# Fitting a nanobody to riboflavin synthase

How do you hold on to a surface where grease and charge sit side by side? Our site on riboflavin synthase mixes aliphatic side chains with acidic ones, spread over strands, loops and helices. Covering a nonpolar group is generally favorable, but stripping water from a carboxylate or a backbone amide has a cost, and a binder has to balance the two.

Here is the target: MFTGIIEELGEVLAVEILSDAARFTIRGPVVTADATHGASIAVNGVCLTVTDPTGADTLAEGRFTADVMAESLSRSSLGDLAPGDRVNLERPMSAAGRFGGHIVQGHVDGTGTVLARSPSEHWEVVSIGLPARLARYVVEKGSITVDGISLTVASVSDAAAAGESAFTVSLIPATLAQTTLGIKRPGARVNLEVDVIAKYTERLLAGPARIADPEGAAPEGSDPEGSDPEGAALAAASAGAAR

And here is our starting nanobody: QVQLVESGGGLVQAGDSLRLSCAASGRTSQVFVMAWFRQAPGKEREFVAAINRLLGDTYYADSVRGRFTISKDNAKNTVNLRMNSLKSEDTAIYYCAASERLNIPYLDEPEEYNYWGQGTQVTVSS

In silico complex, binder last:
Amino acid sequence: MFTGIIEELGEVLAVEILSDAARFTIRGPVVTADATHGASIAVNGVCLTVTDPTGADTLAEGRFTADVMAESLSRSSLGDLAPGDRVNLERPMSAAGRFGGHIVQGHVDGTGTVLARSPSEHWEVVSIGLPARLARYVVEKGSITVDGISLTVASVSDAAAAGESAFTVSLIPATLAQTTLGIKRPGARVNLEVDVIAKYTERLLAGPARIADPEGAAPEGSDPEGSDPEGAALAAASAGAAR
Amino acid sequence: QVQLVESGGGLVQAGDSLRLSCAASGRTSQVFVMAWFRQAPGKEREFVAAINRLLGDTYYADSVRGRFTISKDNAKNTVNLRMNSLKSEDTAIYYCAASERLNIPYLDEPEEYNYWGQGTQVTVSS
Repeated sequence: MFTGIIEELGEVLAVEILSDAARFTIRGPVVTADATHGASIAVNGVCLTVTDPTGADTLAEGRFTADVMAESLSRSSLGDLAPGDRVNLERPMSAAGRFGGHIVQGHVDGTGTVLARSPSEHWEVVSIGLPARLARYVVEKGSITVDGISLTVASVSDAAAAGESAFTVSLIPATLAQTTLGIKRPGARVNLEVDVIAKYTERLLAGPARIADPEGAAPEGSDPEGSDPEGAALAAASAGAAR
Repeated sequence: QVQLVESGGGLVQAGDSLRLSCAASGRTSQVFVMAWFRQAPGKEREFVAAINRLLGDTYYADSVRGRFTISKDNAKNTVNLRMNSLKSEDTAIYYCAASERLNIPYLDEPEEYNYWGQGTQVTVSS
């Protein structure tokens, strides 16, 4: 369980192919300070398990490795990462901790694309493309997670492109300085996790219904409107916003 | 560093089949995408096919789709191109290429690839 309050802007040091996974080596001296083999660390909102690649001085050096299965790479923006790229890092919430954001599982619901950025004197508004299958879970003033950042949805619209929804978030200077959303430009992919409460509410209100009706309806089948690895999760709240 | 060595080229008749192989050596754990390009005399190098070694996704130029099949054997660090129903237009030097990027935005652009082989000649007589 995470909060969506980013602790550290880390750096990818290496990406290596394994048989059915990629091994990421990541610099993150803050999040590794108390980490052990088998610990969890969220990387751009994806919950990863710290591995011990034999000869385990990496944690003492402020680095960790994590193996990401091929399916997880296909369903998230982690597949876009290369050495030198920056990543949002968060440790799991302690039992004595506070929710500075909202409940974040670290299970990405899908990916979005940064569509536009509109800087102003005190904040920056970022517009993000939203897969149609996730739009029903995203509401104005609701919580959403973008690259692991808990943000408040400022607005929602269907006007970004034909058949594509979008939402906006307002980013304060701290979020811009300390996270990937200060770096990513229009065209960049971001991981999305919707507020898990919205998914539970939908499931519980639907009752014991069958998974899908065939065709005729906009099929929520395996292929949304054609872009992202879909695979899965979007949530919002503003990181570092007054709460 | 990564070295790429192509093999399997030769002279064949139109309608025949050939299988090209590309063996990678060196730091192959950094190689995620492997591809075939070809260059006919007097022409620019053109994309033929690519495969993602981890994800398994395959990509083909329109001119070869349905006739050529790219495959991988990660245990041997090889990528193969089976070329069926060969035409005289397929006559070219075939180059193996490799990228360290897991996700490449423009698979058909030569500048997206970090490593290149020496090439193998394929000649299709009519």

We number each chain sequentially, without an antibody numbering scheme. Every structure, and every verdict on whether a swap helps, hurts or preserves binding, is computed rather than measured.

At the outset, the binder's CDR1 lays Phe32 against target Val15, Glu16, Ile17 and Ala22, while its Ser29 makes a backbone hydrogen bond with Ile17. In CDR2, Leu54 and Leu55 both reach target Ala70. In CDR3, Leu102 and Asn103 sit by target Gly79. A script chooses the swaps, building each candidate on the best design so far, which we call the working design. Swapped residues always belong to the binder.

## Phe32 to Leu, Val33 to Asn, Met34 to Val

Set these swaps against the working design, and the predicted advantage goes to the working design, by a wide margin. The candidate cannot be placed reliably on the target. Of these CDR1 residues, only Phe32 has steady contacts to lose, so its missing ring is a natural suspect, although its neighbors may shape the loop.

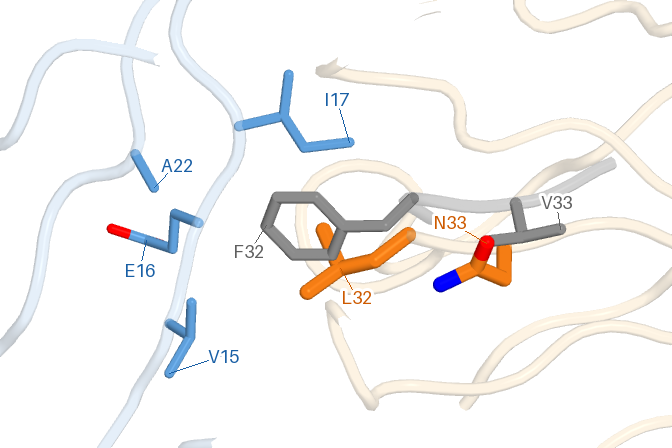
Phe32 to Leu and Val33 to Asn, with old side chains gray, new ones orange, and target Val15, Glu16, Ile17 and Ala22 blue. The close-ups each come from a single predicted structure, whose polar contacts are dashed; a bond that most other predictions lack is treated as absent in the text.

## Arg27 to Glu, Thr28 to Phe, Phe32 to Ile

We make these CDR1 swaps, and predicted affinity worsens sharply. Beforehand, Arg27 has no lasting partner and Thr28 only grazes target Ile17. Afterward, no dependable complex emerges. Branched isoleucine may cover the target's strand less well than a flat ring, but the charge reversal and the bulk at position 28 could also contribute.

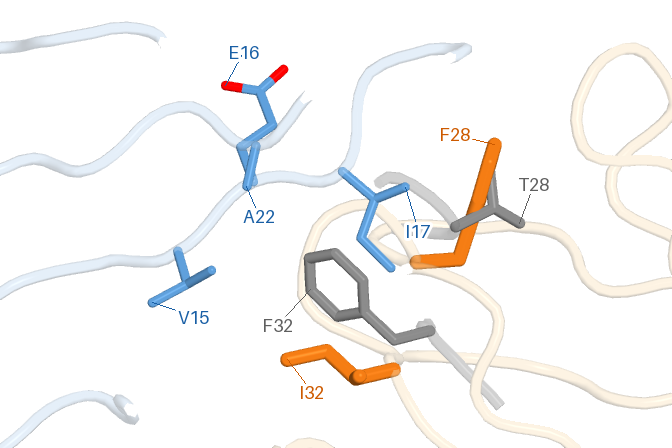
Phe32 to Ile and Thr28 to Phe beside target Val15, Glu16, Ile17 and Ala22.

## Leu54 to Val, Leu102 to Phe

Here we model a pair that appears to impair binding severely. In the working design, Leu54 nestles among target Ile17, Asp20, Ala21, Ala22 and Ala70, and Leu102 meets target Leu73 and Gly79. The candidate's position is uncertain. Valine, a carbon shorter, may fall short of leucine's partners, but this result alone cannot separate the swaps.

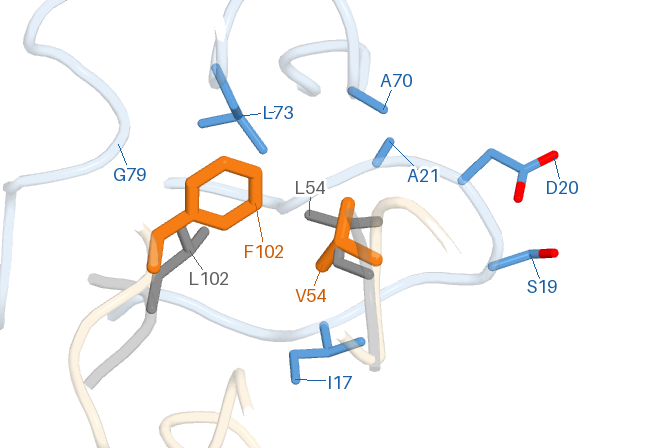
Leu54 to Val and Leu102 to Phe among target residues including Ile17, Asp20, Ala70, Leu73 and Gly79.

## Phe32 to Leu, Met34 to Val, Arg53 to Leu, Leu102 to Phe

The computed effect on target engagement is a large reduction. Arg53, in CDR2, only brushes target Ile17 to begin with, and Met34 has no steady contact. We get no trustworthy structure of the candidate, but removing the Phe32 ring again coincides with a heavy loss. The starting nanobody remains our working design.

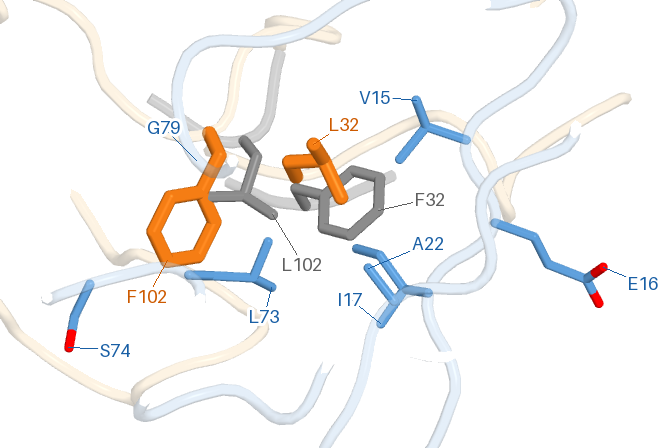
Phe32 to Leu and Leu102 to Phe with target residues including Val15, Ile17, Leu73 and Gly79.

## Glu100 to Leu, Leu102 to Phe

With these CDR3 swaps, we likely have a better binder than the working design. Phe102 keeps leucine's contacts with target Leu73 and Gly79, reaches Ser74 as well, and forms a backbone hydrogen bond with Gly79. Next door, the binder's unchanged Arg101 now hydrogen-bonds to the backbone of target Asp80, leans on Ala82 and forms a salt bridge with Asp85. In exchange, Leu54 loses target Ala22, and Leu55 loosens from target Ala70.

Leu100 has no steady contact itself. Perhaps removing a negative charge frees the arginine for this acidic patch, or perhaps the larger ring reseats the loop. We carry both swaps forward.

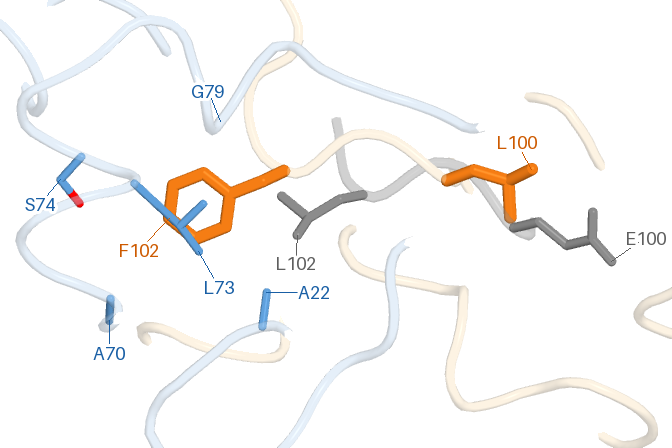
Leu102 to Phe and Glu100 to Leu with target Ala22, Ala70, Leu73, Ser74 and Gly79.

## Arg53 to Leu, Pro110 to Glu

If we make these swaps, affinity is predicted to stay about where it is. Position 53 skims target Ile17 as either arginine or leucine, and position 110 in CDR3 has no stable partner either way. Both seem peripheral, and we keep the working design as it is.

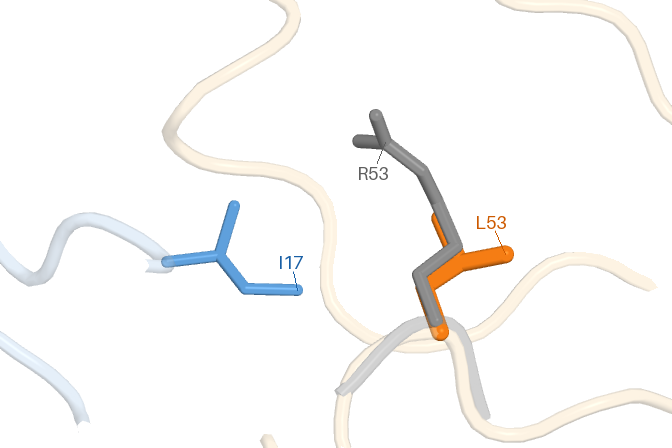
Arg53 to Leu next to target Ile17.

## Leu54 to His, Asn103 to Ser

In this comparison, predicted binding strongly favors the working design. There, Asn103 lies against target Gly79 and Asp80, hydrogen-bonding to Asp80 and, backbone to backbone, to Gly79. The candidate has no well-defined binding mode. Serine may be too short to reach the aspartate, and polar histidine may suit the largely nonpolar surroundings of Leu54 poorly. Either could account for the loss.

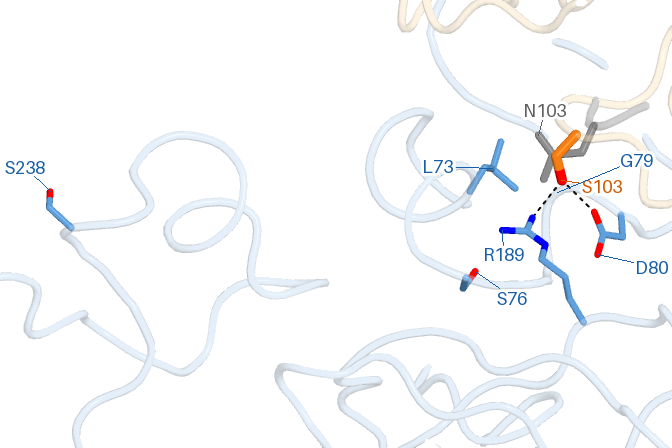
Asn103 to Ser with target residues including Leu73, Gly79, Asp80 and Arg189.

## Ser29 to Leu, Ser99 to Gly, Glu109 to Arg, Asn114 to Asp

We enter these swaps, and predicted affinity improves. Leu29 preserves the backbone hydrogen bond to target Ile17 and adds packing against Glu16 and Ile17. That extra nonpolar contact is a tempting explanation. But the CDR3 swaps, though they lack steady target contacts before and after, could act through the loop's shape. All four join the working design.

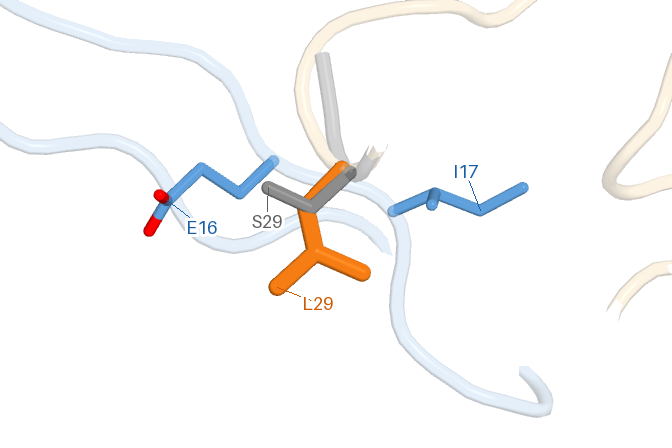
Ser29 to Leu beside target Glu16 and Ile17.

## Gln30 to Val, Arg53 to Ile, Arg101 to Ile

Modelled together, these swaps appear to weaken binding greatly, leaving no convincing arrangement of the complex. Gln30 starts with only glancing contact to target Ala14, Val15 and Glu16, and Arg53 is similarly marginal. Arg101 has much more to lose. Isoleucine can supply neither its salt bridge to target Asp85 nor a side-chain hydrogen bond, so we infer that this swap is the likeliest cause.

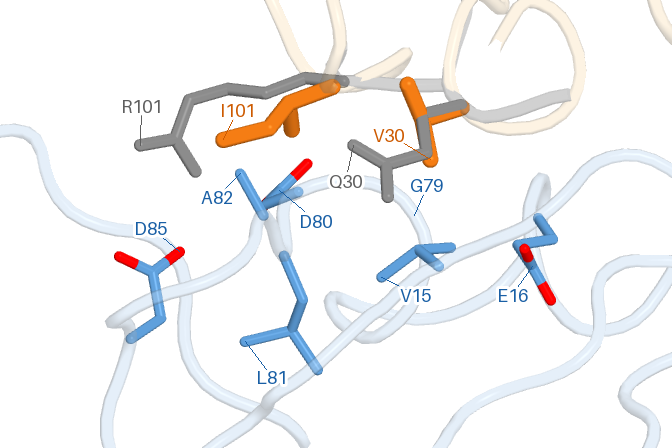
Arg101 to Ile and Gln30 to Val, with the candidate laid onto the earlier design's pose, near target residues including Val15, Glu16, Asp80, Ala82 and Asp85.

## Leu29 to Ser, Met34 to Val, Leu55 to Val

Computed target engagement improves relative to the working design. Restoring serine gives up leucine's packing against target Glu16 and Ile17 but keeps the backbone bond. Position 34 still has no steady partner, and position 55 goes from brushing target Ala70 and Ser74 to brushing only Ala70. The contacts do not explain the gain. They do suggest that Leu29 is dispensable, and we adopt all three swaps.

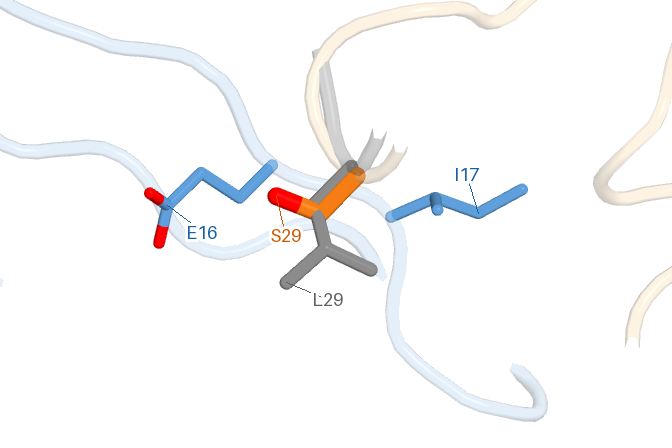
Leu29 to Ser alongside target Glu16 and Ile17.

## Ser29 to Pro, Arg53 to Ser, Arg101 to Ile, Asn103 to Asp

This candidate is expected to be a far poorer binder than the working design. Its placement is unreliable, so we reason from the old contacts. Proline lacks an amide hydrogen and could disrupt the backbone pairing with target Ile17. Ile101 again removes the partner for target Asp85, and Asp103 would put a negative charge beside target Asp80. We cannot apportion the damage.

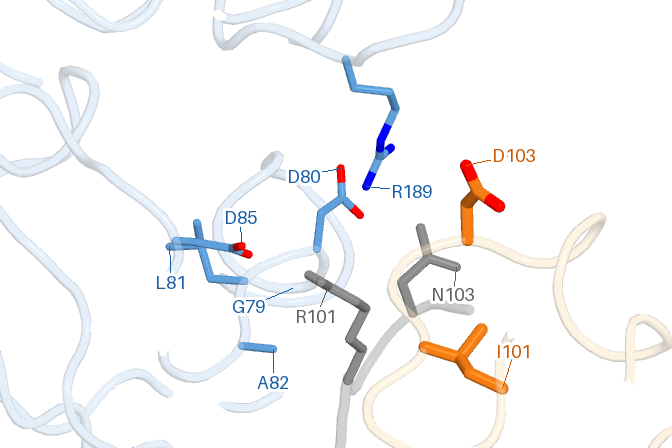
Asn103 to Asp and Arg101 to Ile, with the candidate overlaid on the earlier design's pose, near target residues including Gly79, Asp80, Ala82 and Asp85.

## Phe32 to Gln, Ile104 to Val, Pro110 to Glu

Given these swaps, modelled affinity drops steeply, and no clear complex emerges. Neither CDR3 position has a steady target contact in the working design. Suspicion therefore falls on position 32, where a flexible polar amide replaces the ring covering target Val15, Ile17 and Ala22, though indirect effects remain possible.

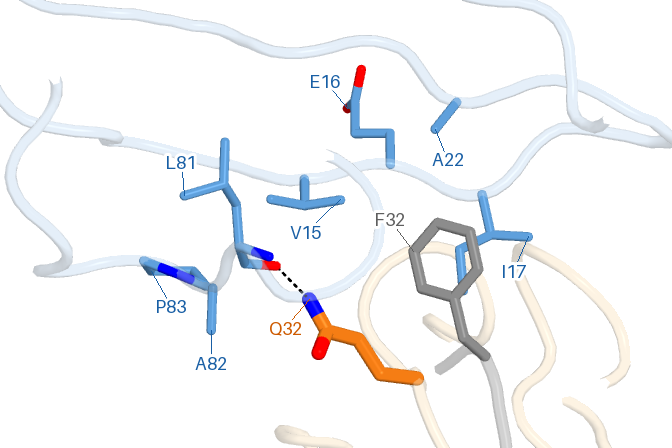
Phe32 to Gln with target residues including Val15, Glu16, Ile17 and Ala22.

## Phe32 to Ile, Arg53 to Lys

Between this candidate and the working design, the predicted advantage lies with the working design. This time we have a complex to inspect. Ile32 retains target Ile17 but loses Val15, Glu16 and Ala22. Lys53 grazes Ile17 just as arginine does. The binder's Asn103 gains a hydrogen bond to the backbone of target Leu73, evidently without making up the difference. This suggests that position 32 needs breadth as well as hydrophobicity.

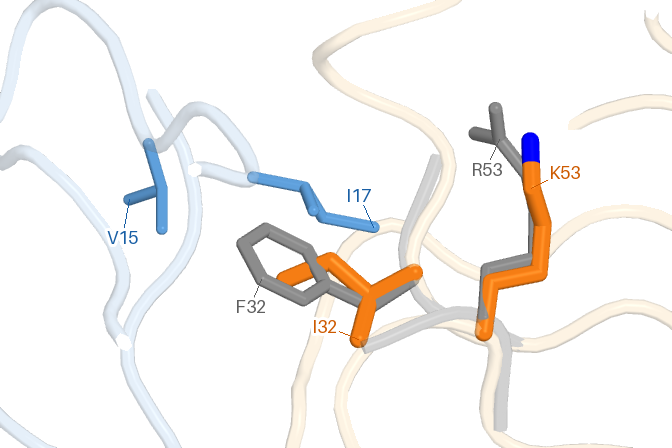
Phe32 to Ile and Arg53 to Lys, with the old binder laid onto the new pose, beside target Val15 and Ile17.

## Phe32 to Gln, Val33 to Asn, Val34 to Met, Arg53 to Leu

We apply these swaps, and predicted affinity worsens. Gln32 touches target Ile17 and hydrogen-bonds to the backbone of Val15, but lacks the ring's wider packing. Positions 33 and 34 still have no steady partners, position 53 stays marginal, and Asn103 again picks up the backbone of target Leu73. The new hydrogen bonds apparently cannot replace the lost coverage. The contacts do not tell us why this loss is milder than with the earlier Gln32 candidate.

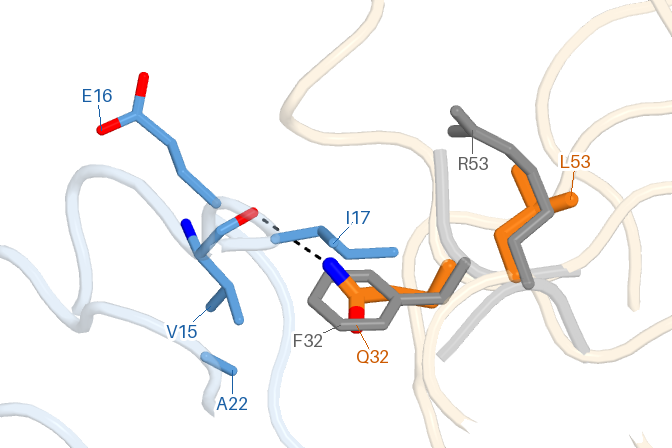
Phe32 to Gln and Arg53 to Leu with target Val15, Glu16, Ile17 and Ala22.

## What this target wants

Our best design carries Met34 to Val, Leu55 to Val, Ser99 to Gly, Glu100 to Leu, Leu102 to Phe, Glu109 to Arg and Asn114 to Asp. It is predicted to bind far better than the start, with a confidently modelled interface.

Its sequence is: QVQLVESGGGLVQAGDSLRLSCAASGRTSQVFVVAWFRQAPGKEREFVAAINRLVGDTYYADSVRGRFTISKDNAKNTVNLRMNSLKSEDTAIYYCAAGLRFNIPYLDRPEEYDYWGQGTQVTVSS

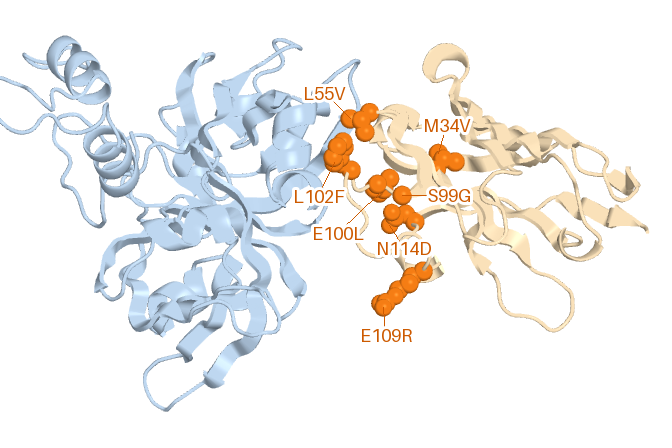
The whole final complex, with the target pale blue, the binder pale orange, and side chains that differ from the start as orange spheres.

In CDR1, the predictions favor a broad aromatic side chain, Phe32, across target Val15, Glu16, Ile17 and Ala22. Binder position 29 pairs with Ile17 through its backbone, and serine suffices there. In CDR2, they favor keeping nonpolar Leu54 against target Ile17, Asp20, Ala21 and Ala70.

In CDR3, they favor a positive Arg101 for target Asp85, an aromatic Phe102 over target Leu73, Ser74 and Gly79, and a neutral amide, Asn103, for target Asp80. The gain with Phe102 comes together with Leu100, so the two are best kept as a pair.

The predictions argue against aliphatic or polar replacements for Phe32, a shorter or polar residue at 54, losing the charge at 101, and serine or aspartate at 103. Proline at 29 is also suspect. Since every swap comes in company, each preference is an inference. Together they favor a binder that covers the nonpolar patches, pairs with the exposed backbone, and meets the aspartates with a positive charge or a hydrogen bond donor.